# A nanobody against a Providencia LysR substrate-binding domain-containing protein

The target protein: MALRRNDFKWNDNIHSTRICAERMGVVKRVDDTPYQRMNLLTPSSRPTVWETWQSRTGVNLQGNKRINFEHFYLCLQAALAGQGIAMASFLMVADEIKSGQLMAPEGFIEDGSAYYILAPKMLNTHSAGGIFMEWLIENVNQSLQLTQ

The starting nanobody, numbered sequentially: QVQLVESGGGSVQAGGSLRLSCAASGTTFILVIVGWFRQAPGKEREGVAALRIRYGKTYYADSVKGRFTVSLDNAKNTVYLQMNSLKPEDTALYYCAATVFLSPDLLREELYQYWGQGTQVTVSA

A model of the two together, with the target as the first chain:
């Protein structure tokens, strides 16, 4: 069982259950600094993330300084410390958004992809795997709803 | 945490006007869209109007274009829905809603994460 984005093809022997849409946004620490001139916190695993976002939105960030990090989590910690802007999935930063530690000046935009649970066989509601899948869906849905 | 409270509902004769208010409190600075929805008896809830907070751009359902106006008072963290030329068909429970999400369709209720409790608008013939 794996939680995966549908940005690759998987074989016909794998069962999939759609969980939620992917929503991406630029995030920064909550302060009055305009995001357009902030440093671009860039994970080594996705070196083109800012080019992709600029192409999708038309916003020009080409003059902005890049700060490279080994992993996305380090980009997130740097954003929380006010060192720049990070490109984040809402699902990964929902808690920081809800608590007011981060903000997304342009919001989070659906990109047409989604998260799926992948399993080697169809799960039923009475199996241990099926019960876990229902629990995971409920917790993802709660994270997507920014309730008090 | 974000809380939304509607006010300004009431009864009015056809052709009249009402102004609804939505007071927002809490971490309101995270919000990017505020919208108004309504639910008439026996019908599904439908989007009425929306406002993109950062840019002030407004969006309306075809059924209310030219009659309703959404606006924002940033100093009061309050969104208004001015409803003019009211019709009996506008009778509904009106909800204020807000979200951090964007979509090409801002009147889709599944986009919205925060909801008020609603305020009743009744338009008599």
């Amino acid at each position: 069982m794996a939680l995966r984005r549908n940005d690759f093809k998987w074989n016909d022997n794998i069962h999939s259950t759609r969980i939620c849409a992917e929503r991406m946004g630029v995030v920064k620490r909550v302060d009055d600094t305009p995001y357009q001139r902030m440093n671009l916190l860039t994970p080594s695993s996705r070196p083109t993330v800012w080019e992709t976002w600029q192409s999708r939105t038309g916003v020009n960030l080409q003059g902005n300084k890049r700060i490279n990090f080994e992993h996305f989590y380090l980009c997130l910690q740097a954003a929380l410390a006010g060192q720049g802007i990070a490109m984040a999935s809402f699902l990964m930063v929902a808690d920081e958004i809800k608590s007011g530690q981060l903000m997304a000046p342009e919001g989070f935009i659906e990109d047409g992809s989604a998260y799926y649970i992948l399993a080697p066989k169809m799960l039923n509601t009475h199996s241990a795997g099926g019960i876990f899948m229902e629990w995971l869906i409920e917790n993802v849905n709660q994270s997507l709803q920014l309730t008090q | 945490q974000v809380q939304l409270v509607e006010s300004g509902g009431g009864s009015v004769q056809a052709g009249g006007s009402l102004r609804l208010s939505c007071a927002a409190s809490g971490t309101t600075f995270i919000l990017v869209i505020v919208g108004w929805f309504r639910q008439a008896p026996g019908k599904e809830r439908e989007g009425v109007a929306a406002l993109r907070i950062r840019y002030g751009k407004t969006y309306y359902a075809d059924s209310v274009k030219g009659r309703f106006t959404v606006s924002l008072d940033n100093a009061k963290n309050t969104v208004y829905l001015q409803m003019n030329s009211l019709k009996p068909e506008d009778t509904a429970l009106y909800y204020c809603a807000a979200t951090v999400f964007l979509s090409p369709d801002l009147l889709r209720e599944e986009l919205y994460q925060y909801w008020g409790q609603g305020t009743q608008v009744t338009v008599s013939a």

Nobody measured binding here; every structure and every effect came from a computational prediction.

## 1. Y55F

We began in the binder's CDR2, where Tyr55 lay against the target's Glu106 and hydrogen-bonded to it. The predicted verdict on Y55F was strongly detrimental, and the model could not place the mutant reliably. Phenylalanine keeps the ring but lacks the hydroxyl, so Glu106 probably needed a polar partner here.

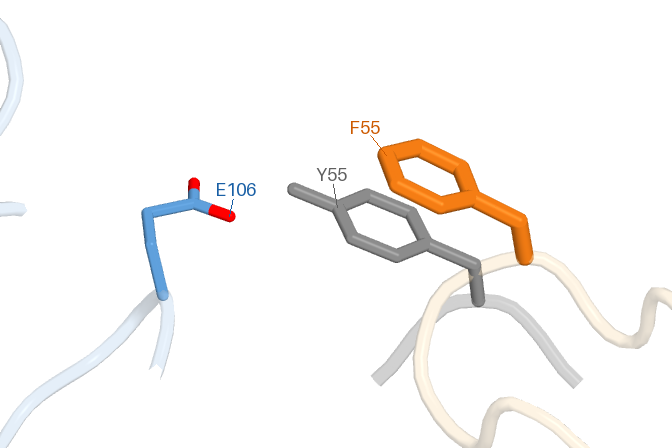
Y55F beside the target's Glu106, with the old side chain gray, the new one orange and target residues blue. Each close-up shows one of several predicted models, with close polar atoms joined by dashes; the text follows the consensus of the predictions, so the two can differ.

## 2. R54M and V100Y

Arg54, in CDR2, touched the target's Pro105 and formed a salt bridge with Glu106. Val100, in CDR3, rested on the target's Phe90 and Phe108, pairing backbones with the latter. For R54M with V100Y, the model indicated impaired binding.

Met54 kept only the proline contact. Tyr100 kept the backbone bond but traded packing against Phe108 for the target's Ile97, and two contacts elsewhere disappeared. The lost charge, the added bulk or both could have been responsible.

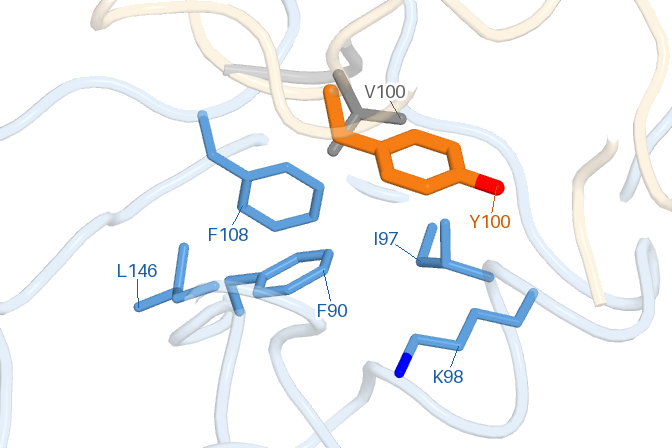
V100Y with the target's Phe90, Ile97 and Phe108.

## 3. V100P

Next, V100P replaced that same valine, with its backbone bond to the target's Phe108. The predicted interaction suffered badly, and no dependable arrangement emerged. Proline has no amide hydrogen and constrains the chain, which plausibly disrupted pairing with the target's strand.

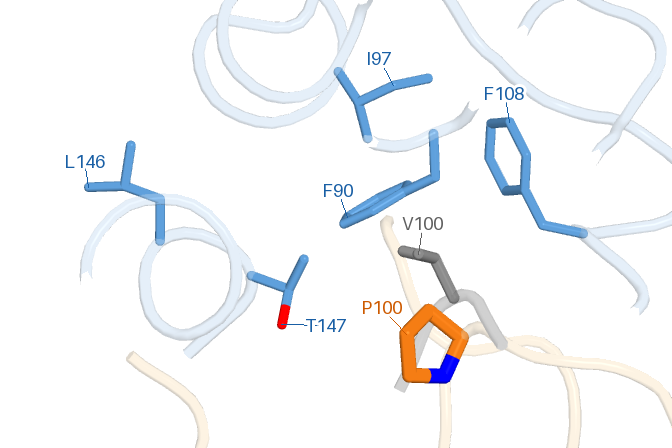
V100P near the target's Phe90, Ile97 and Phe108.

## 4. L102Y

Further along CDR3, the binder's Leu102 also bonded to the backbone of the target's Phe108, and leaned on Ile109. With L102Y applied, the association was predicted to strengthen, and this mutant became the current lead. Tyrosine kept the same partners, so the contacts alone did not explain the gain; perhaps its ring covered Ile109 better.

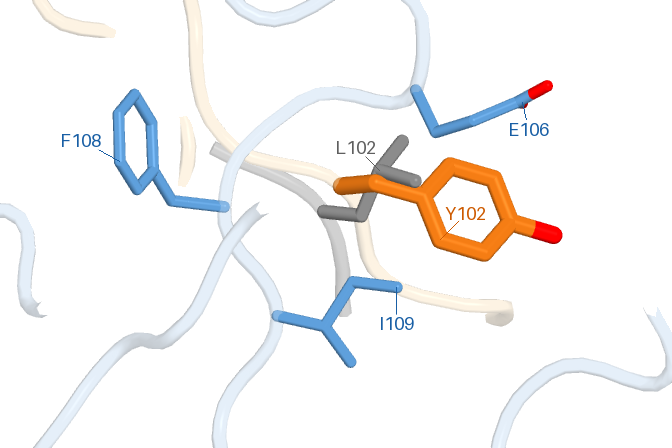
L102Y with the target's Glu106, Phe108 and Ile109.

## 5. R54N

In the current lead, Arg54 touched the target's Tyr35 and Pro105 and still paired with Glu106. R54N was expected to lower affinity sharply, and the mutant had no convincing placement. A short, neutral asparagine cannot make that salt bridge, which this version of the binder may have depended on.

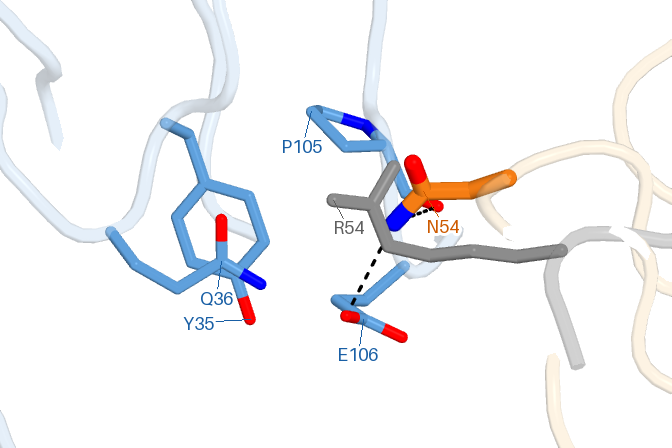
R54N near the target's Tyr35, Pro105 and Glu106.

## 6. I30V

We now came to CDR1, where Ile30 sat against the target's Ile97. The complex bearing I30V was likely tighter, and it took over as the current lead. The valine only grazed the target's Ile97, Gly100, Leu102 and Met103. No new contact accounted for the improvement, although a smaller side chain may have eased crowding.

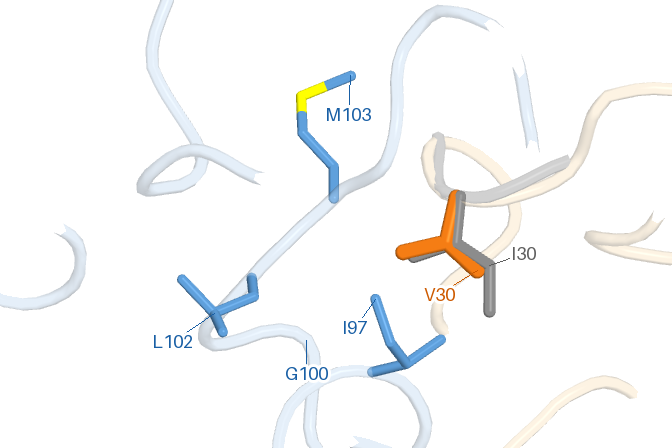
I30V among the target's Ile97, Gly100, Leu102 and Met103.

## 7. F29R and R54N

Phe29, in CDR1, lay against the target's Val30 and Gly100, while Arg54 still engaged the target's Tyr35, Pro105 and Glu106. F29R with R54N was predicted to be beneficial, and both mutations passed into the current lead.

Arg29 touched the target's Val30 and Asp31, hydrogen-bonded to the Asp31 backbone and formed a salt bridge with Asp32. Asn54 bonded to the backbone of Pro105, and the binder's Phe101 reached the target's Leu146.

Remember that R54N had fared very poorly alone. A new grip on the acidic loop may have offset the lost salt bridge, but F29R was never tried by itself, and I30V had arrived in between.

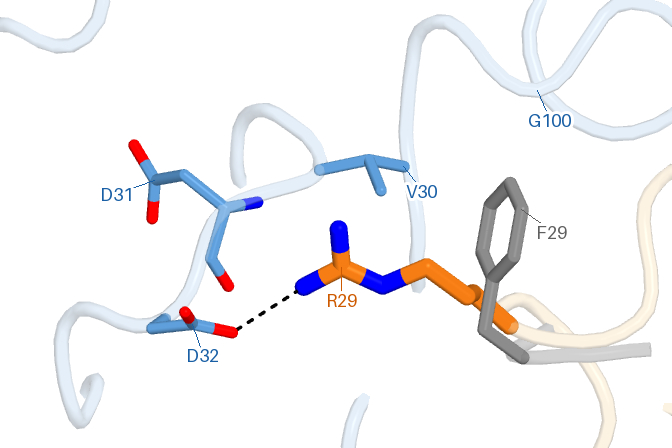
F29R with the target's Val30, Asp31, Asp32 and Gly100.

## 8. E110D and L111I

The binder's Glu110 and Leu111, in CDR3, only brushed the target's Leu146. For E110D with L111I, the model indicated essentially unaltered binding, so neither was kept. Both replacements stayed at the fringe, which probably explained the tolerance, although the binder's Tyr114 lost its hydrogen bond to the target's Gln145.

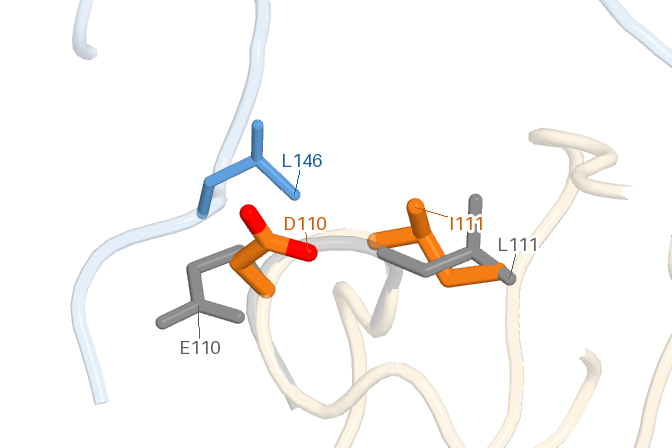
E110D and L111I near the target's Leu146.

## 9. Y55K and R108A

Tyr55 still hydrogen-bonded to the target's Glu106, whereas Arg108, in CDR3, had no persistent partner by now. With Y55K and R108A, the predicted interaction was about the same, and the current lead stood.

Lys55 formed a salt bridge with Glu106, Ala108 made no lasting contact, and the binder's Gln1 left the target's Lys98. Set beside Y55F, this suggested that a polar partner for the glutamate mattered more than a ring.

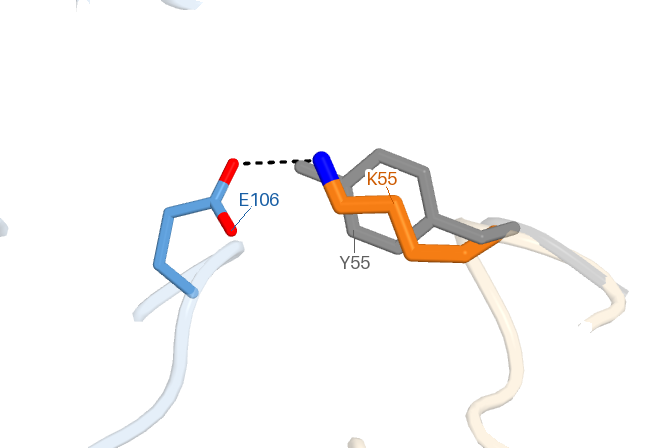
Y55K beside the target's Glu106.

## 10. T27I and F101L

Thr27, in CDR1, bonded to the backbone of the target's Lys98 and touched Gly100. Phe101, in CDR3, spanned the target's Arg23, Phe90, Phe108 and Leu146. With T27I and F101L applied, binding was predicted to weaken greatly.

Ile27 touched Ser99 and Gly100 but had no hydroxyl for the hydrogen bond. Leu101 no longer reached Leu146, and the binder's Val30 lost the target's Ile97. Either mutation could have done the damage.

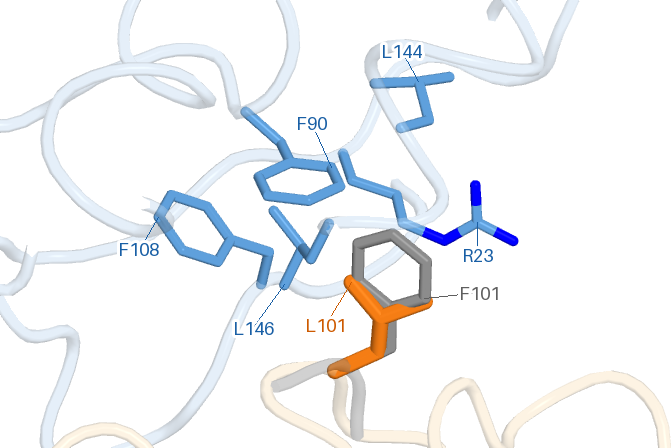
F101L with the target's Arg23, Phe90, Phe108 and Leu146.

## 11. V30Y and L111N

The binder's Val30 rested on the target's Ile97, and its Leu111 skimmed the target's Leu146. V30Y with L111N was expected to reduce affinity severely, and the model found no trustworthy complex. Tyrosine may have been too large for a spot where valine had bettered isoleucine, though the polar Asn111 could also have contributed.

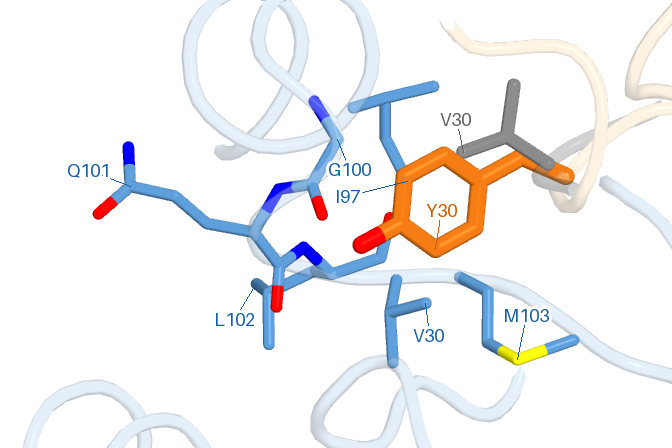
V30Y laid onto the earlier design's pose, near the target's Ile97, Gly100, Leu102 and Met103.

## 12. V32D

Val32, in CDR1, sat against the target's Gly107. The complex bearing V32D was likely far looser, and its geometry was uncertain. Aspartate would bring a negative charge against a glycine that cannot neutralize it, next to the target's acidic Glu106.

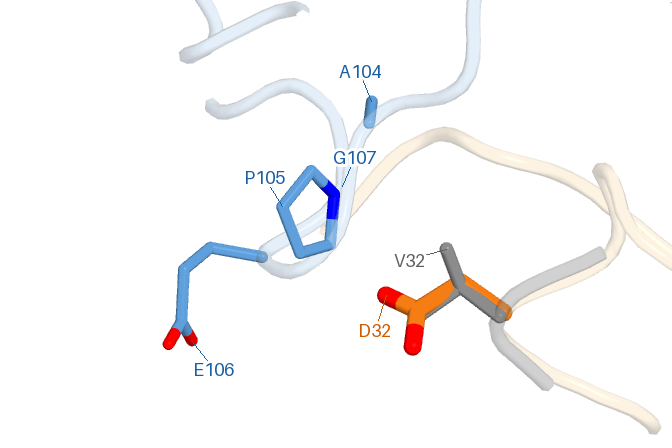
V32D near the target's Pro105, Glu106 and Gly107.

## 13. N54A and F101Q

The binder's Asn54 bonded to the target's Pro105 backbone, and its Phe101 covered the patch around the target's Phe90 and Phe108. N54A with F101Q was judged highly detrimental to predicted binding, leaving no credible placement. Alanine cannot make that side-chain bond, and glutamine is a poor match for aromatic neighbors, but their effects could not be separated.

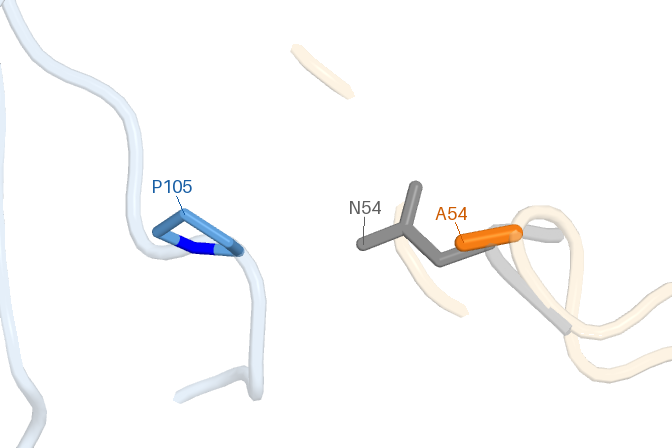
N54A laid onto the earlier design's pose, beside the target's Pro105.

## 14. V30F

We returned to the binder's Val30 and its contact with the target's Ile97. For V30F, the model indicated impaired binding. The ring touched Ile97 and Lys98, but the binder's Gln1 lost Lys98, and its Thr27 lost both Lys98 and Gly100. The extra bulk apparently displaced its neighbors, consistent with a preference for a small residue here.

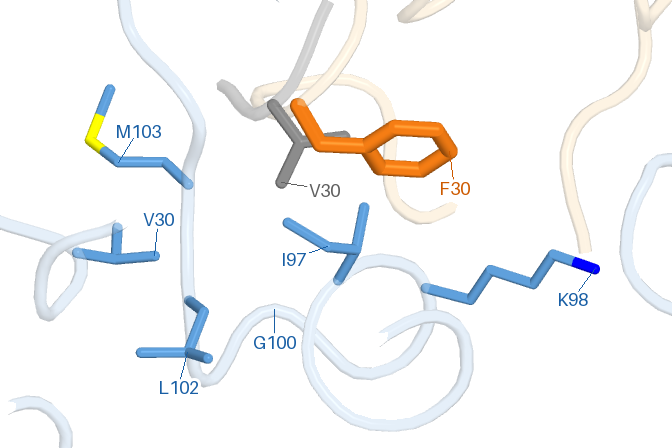
V30F with the target's Ile97, Lys98 and Gly100.

## 15. Y112F

Tyr112, in CDR3, made only glancing contact with the target's Gln145 and Leu146. The predicted interaction was largely unaffected by Y112F, which was not kept. Phenylalanine stayed just as peripheral, so this hydroxyl seemed dispensable.

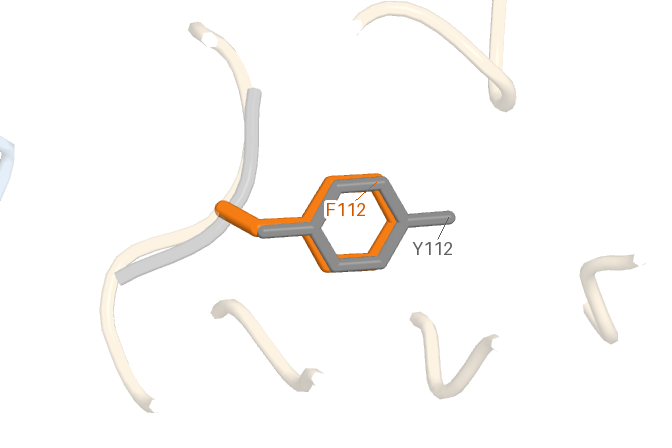
Y112F, with no target residue close enough to be drawn.

## 16. R108Y

The binder's Arg108 still lacked a regular partner. With R108Y applied, predicted binding persisted much as before, and the current lead remained. Tyrosine found no stable contact either, and the binder's Phe101 lost the target's Leu146. As with alanine, the position appeared to contribute little.

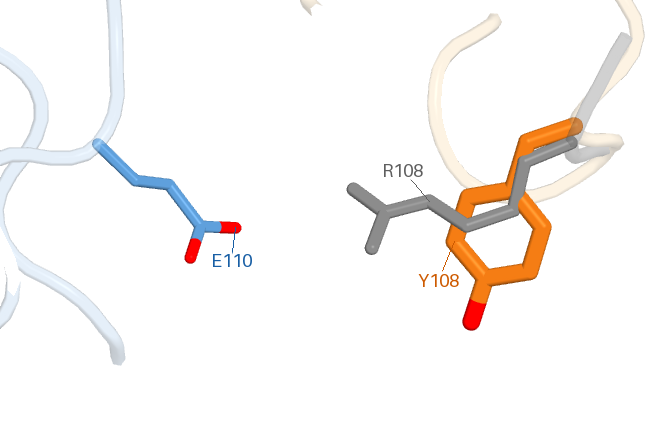
R108Y near the target's Glu110.

## 17. Y114F

Tyr114, in CDR3, lay against the target's Gln145 and hydrogen-bonded to it. Y114F was expected to leave affinity roughly intact, and was not adopted. Phe114 shifted to the target's Leu146, which gained contact with the binder's Val100 and lost it with Phe101; the binder's Gln1 also left the target's Lys98. New nonpolar contact may have balanced these losses.

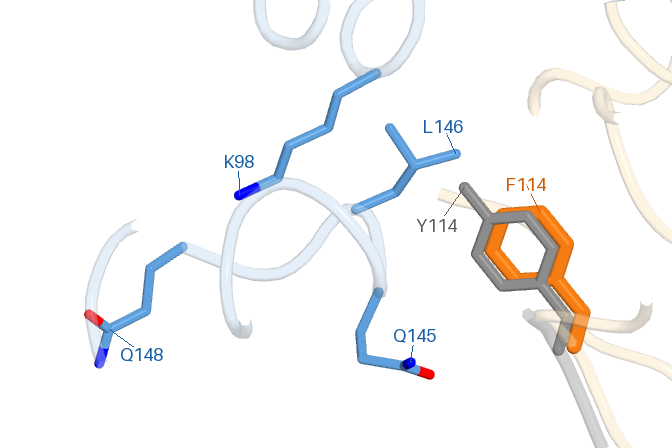
Y114F with the target's Lys98, Gln145 and Leu146.

## What this target wants

The best design carried F29R, I30V, R54N and L102Y. It was predicted to bind far better than the starting nanobody, with a confidently modelled interface.

Its sequence: QVQLVESGGGSVQAGGSLRLSCAASGTTRVLVIVGWFRQAPGKEREGVAALRINYGKTYYADSVKGRFTVSLDNAKNTVYLQMNSLKPEDTALYYCAATVFYSPDLLREELYQYWGQGTQVTVSA

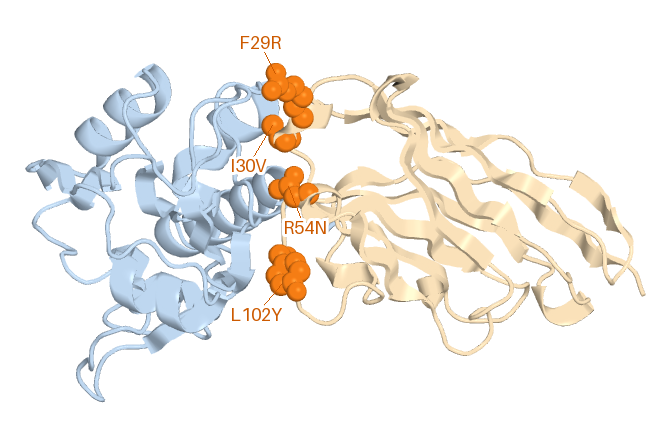
The final complex, with the target pale blue, the binder pale orange and the mutated side chains as orange spheres.

So what did the predictions favor? In CDR3, they favored Val100 and Tyr102 pairing with the backbone of the target's Phe108, with an aromatic Phe101 covering the patch around the target's Phe90. Proline at binder position 100 was strongly disfavored, and both mutants that replaced Phe101 fared badly, though each carried another mutation.

In CDR2, they favored polar partners for the target's Glu106: the binder's Arg52, which was never varied, and a hydrogen-bonding or positive side chain at 55, rather than phenylalanine. Asparagine at binder position 54 was favored only in a design that also had Arg29 and Val30.

In CDR1, the favored combination had Arg29 facing the target's acidic loop, Thr27 bonding to its backbone, and small nonpolar side chains at 30 and 32. Rings at 30 and a negative charge at 32 were the things to avoid. Binder positions 108, 110, 111, 112 and 114 tolerated some substitutions, but offered no predicted gain.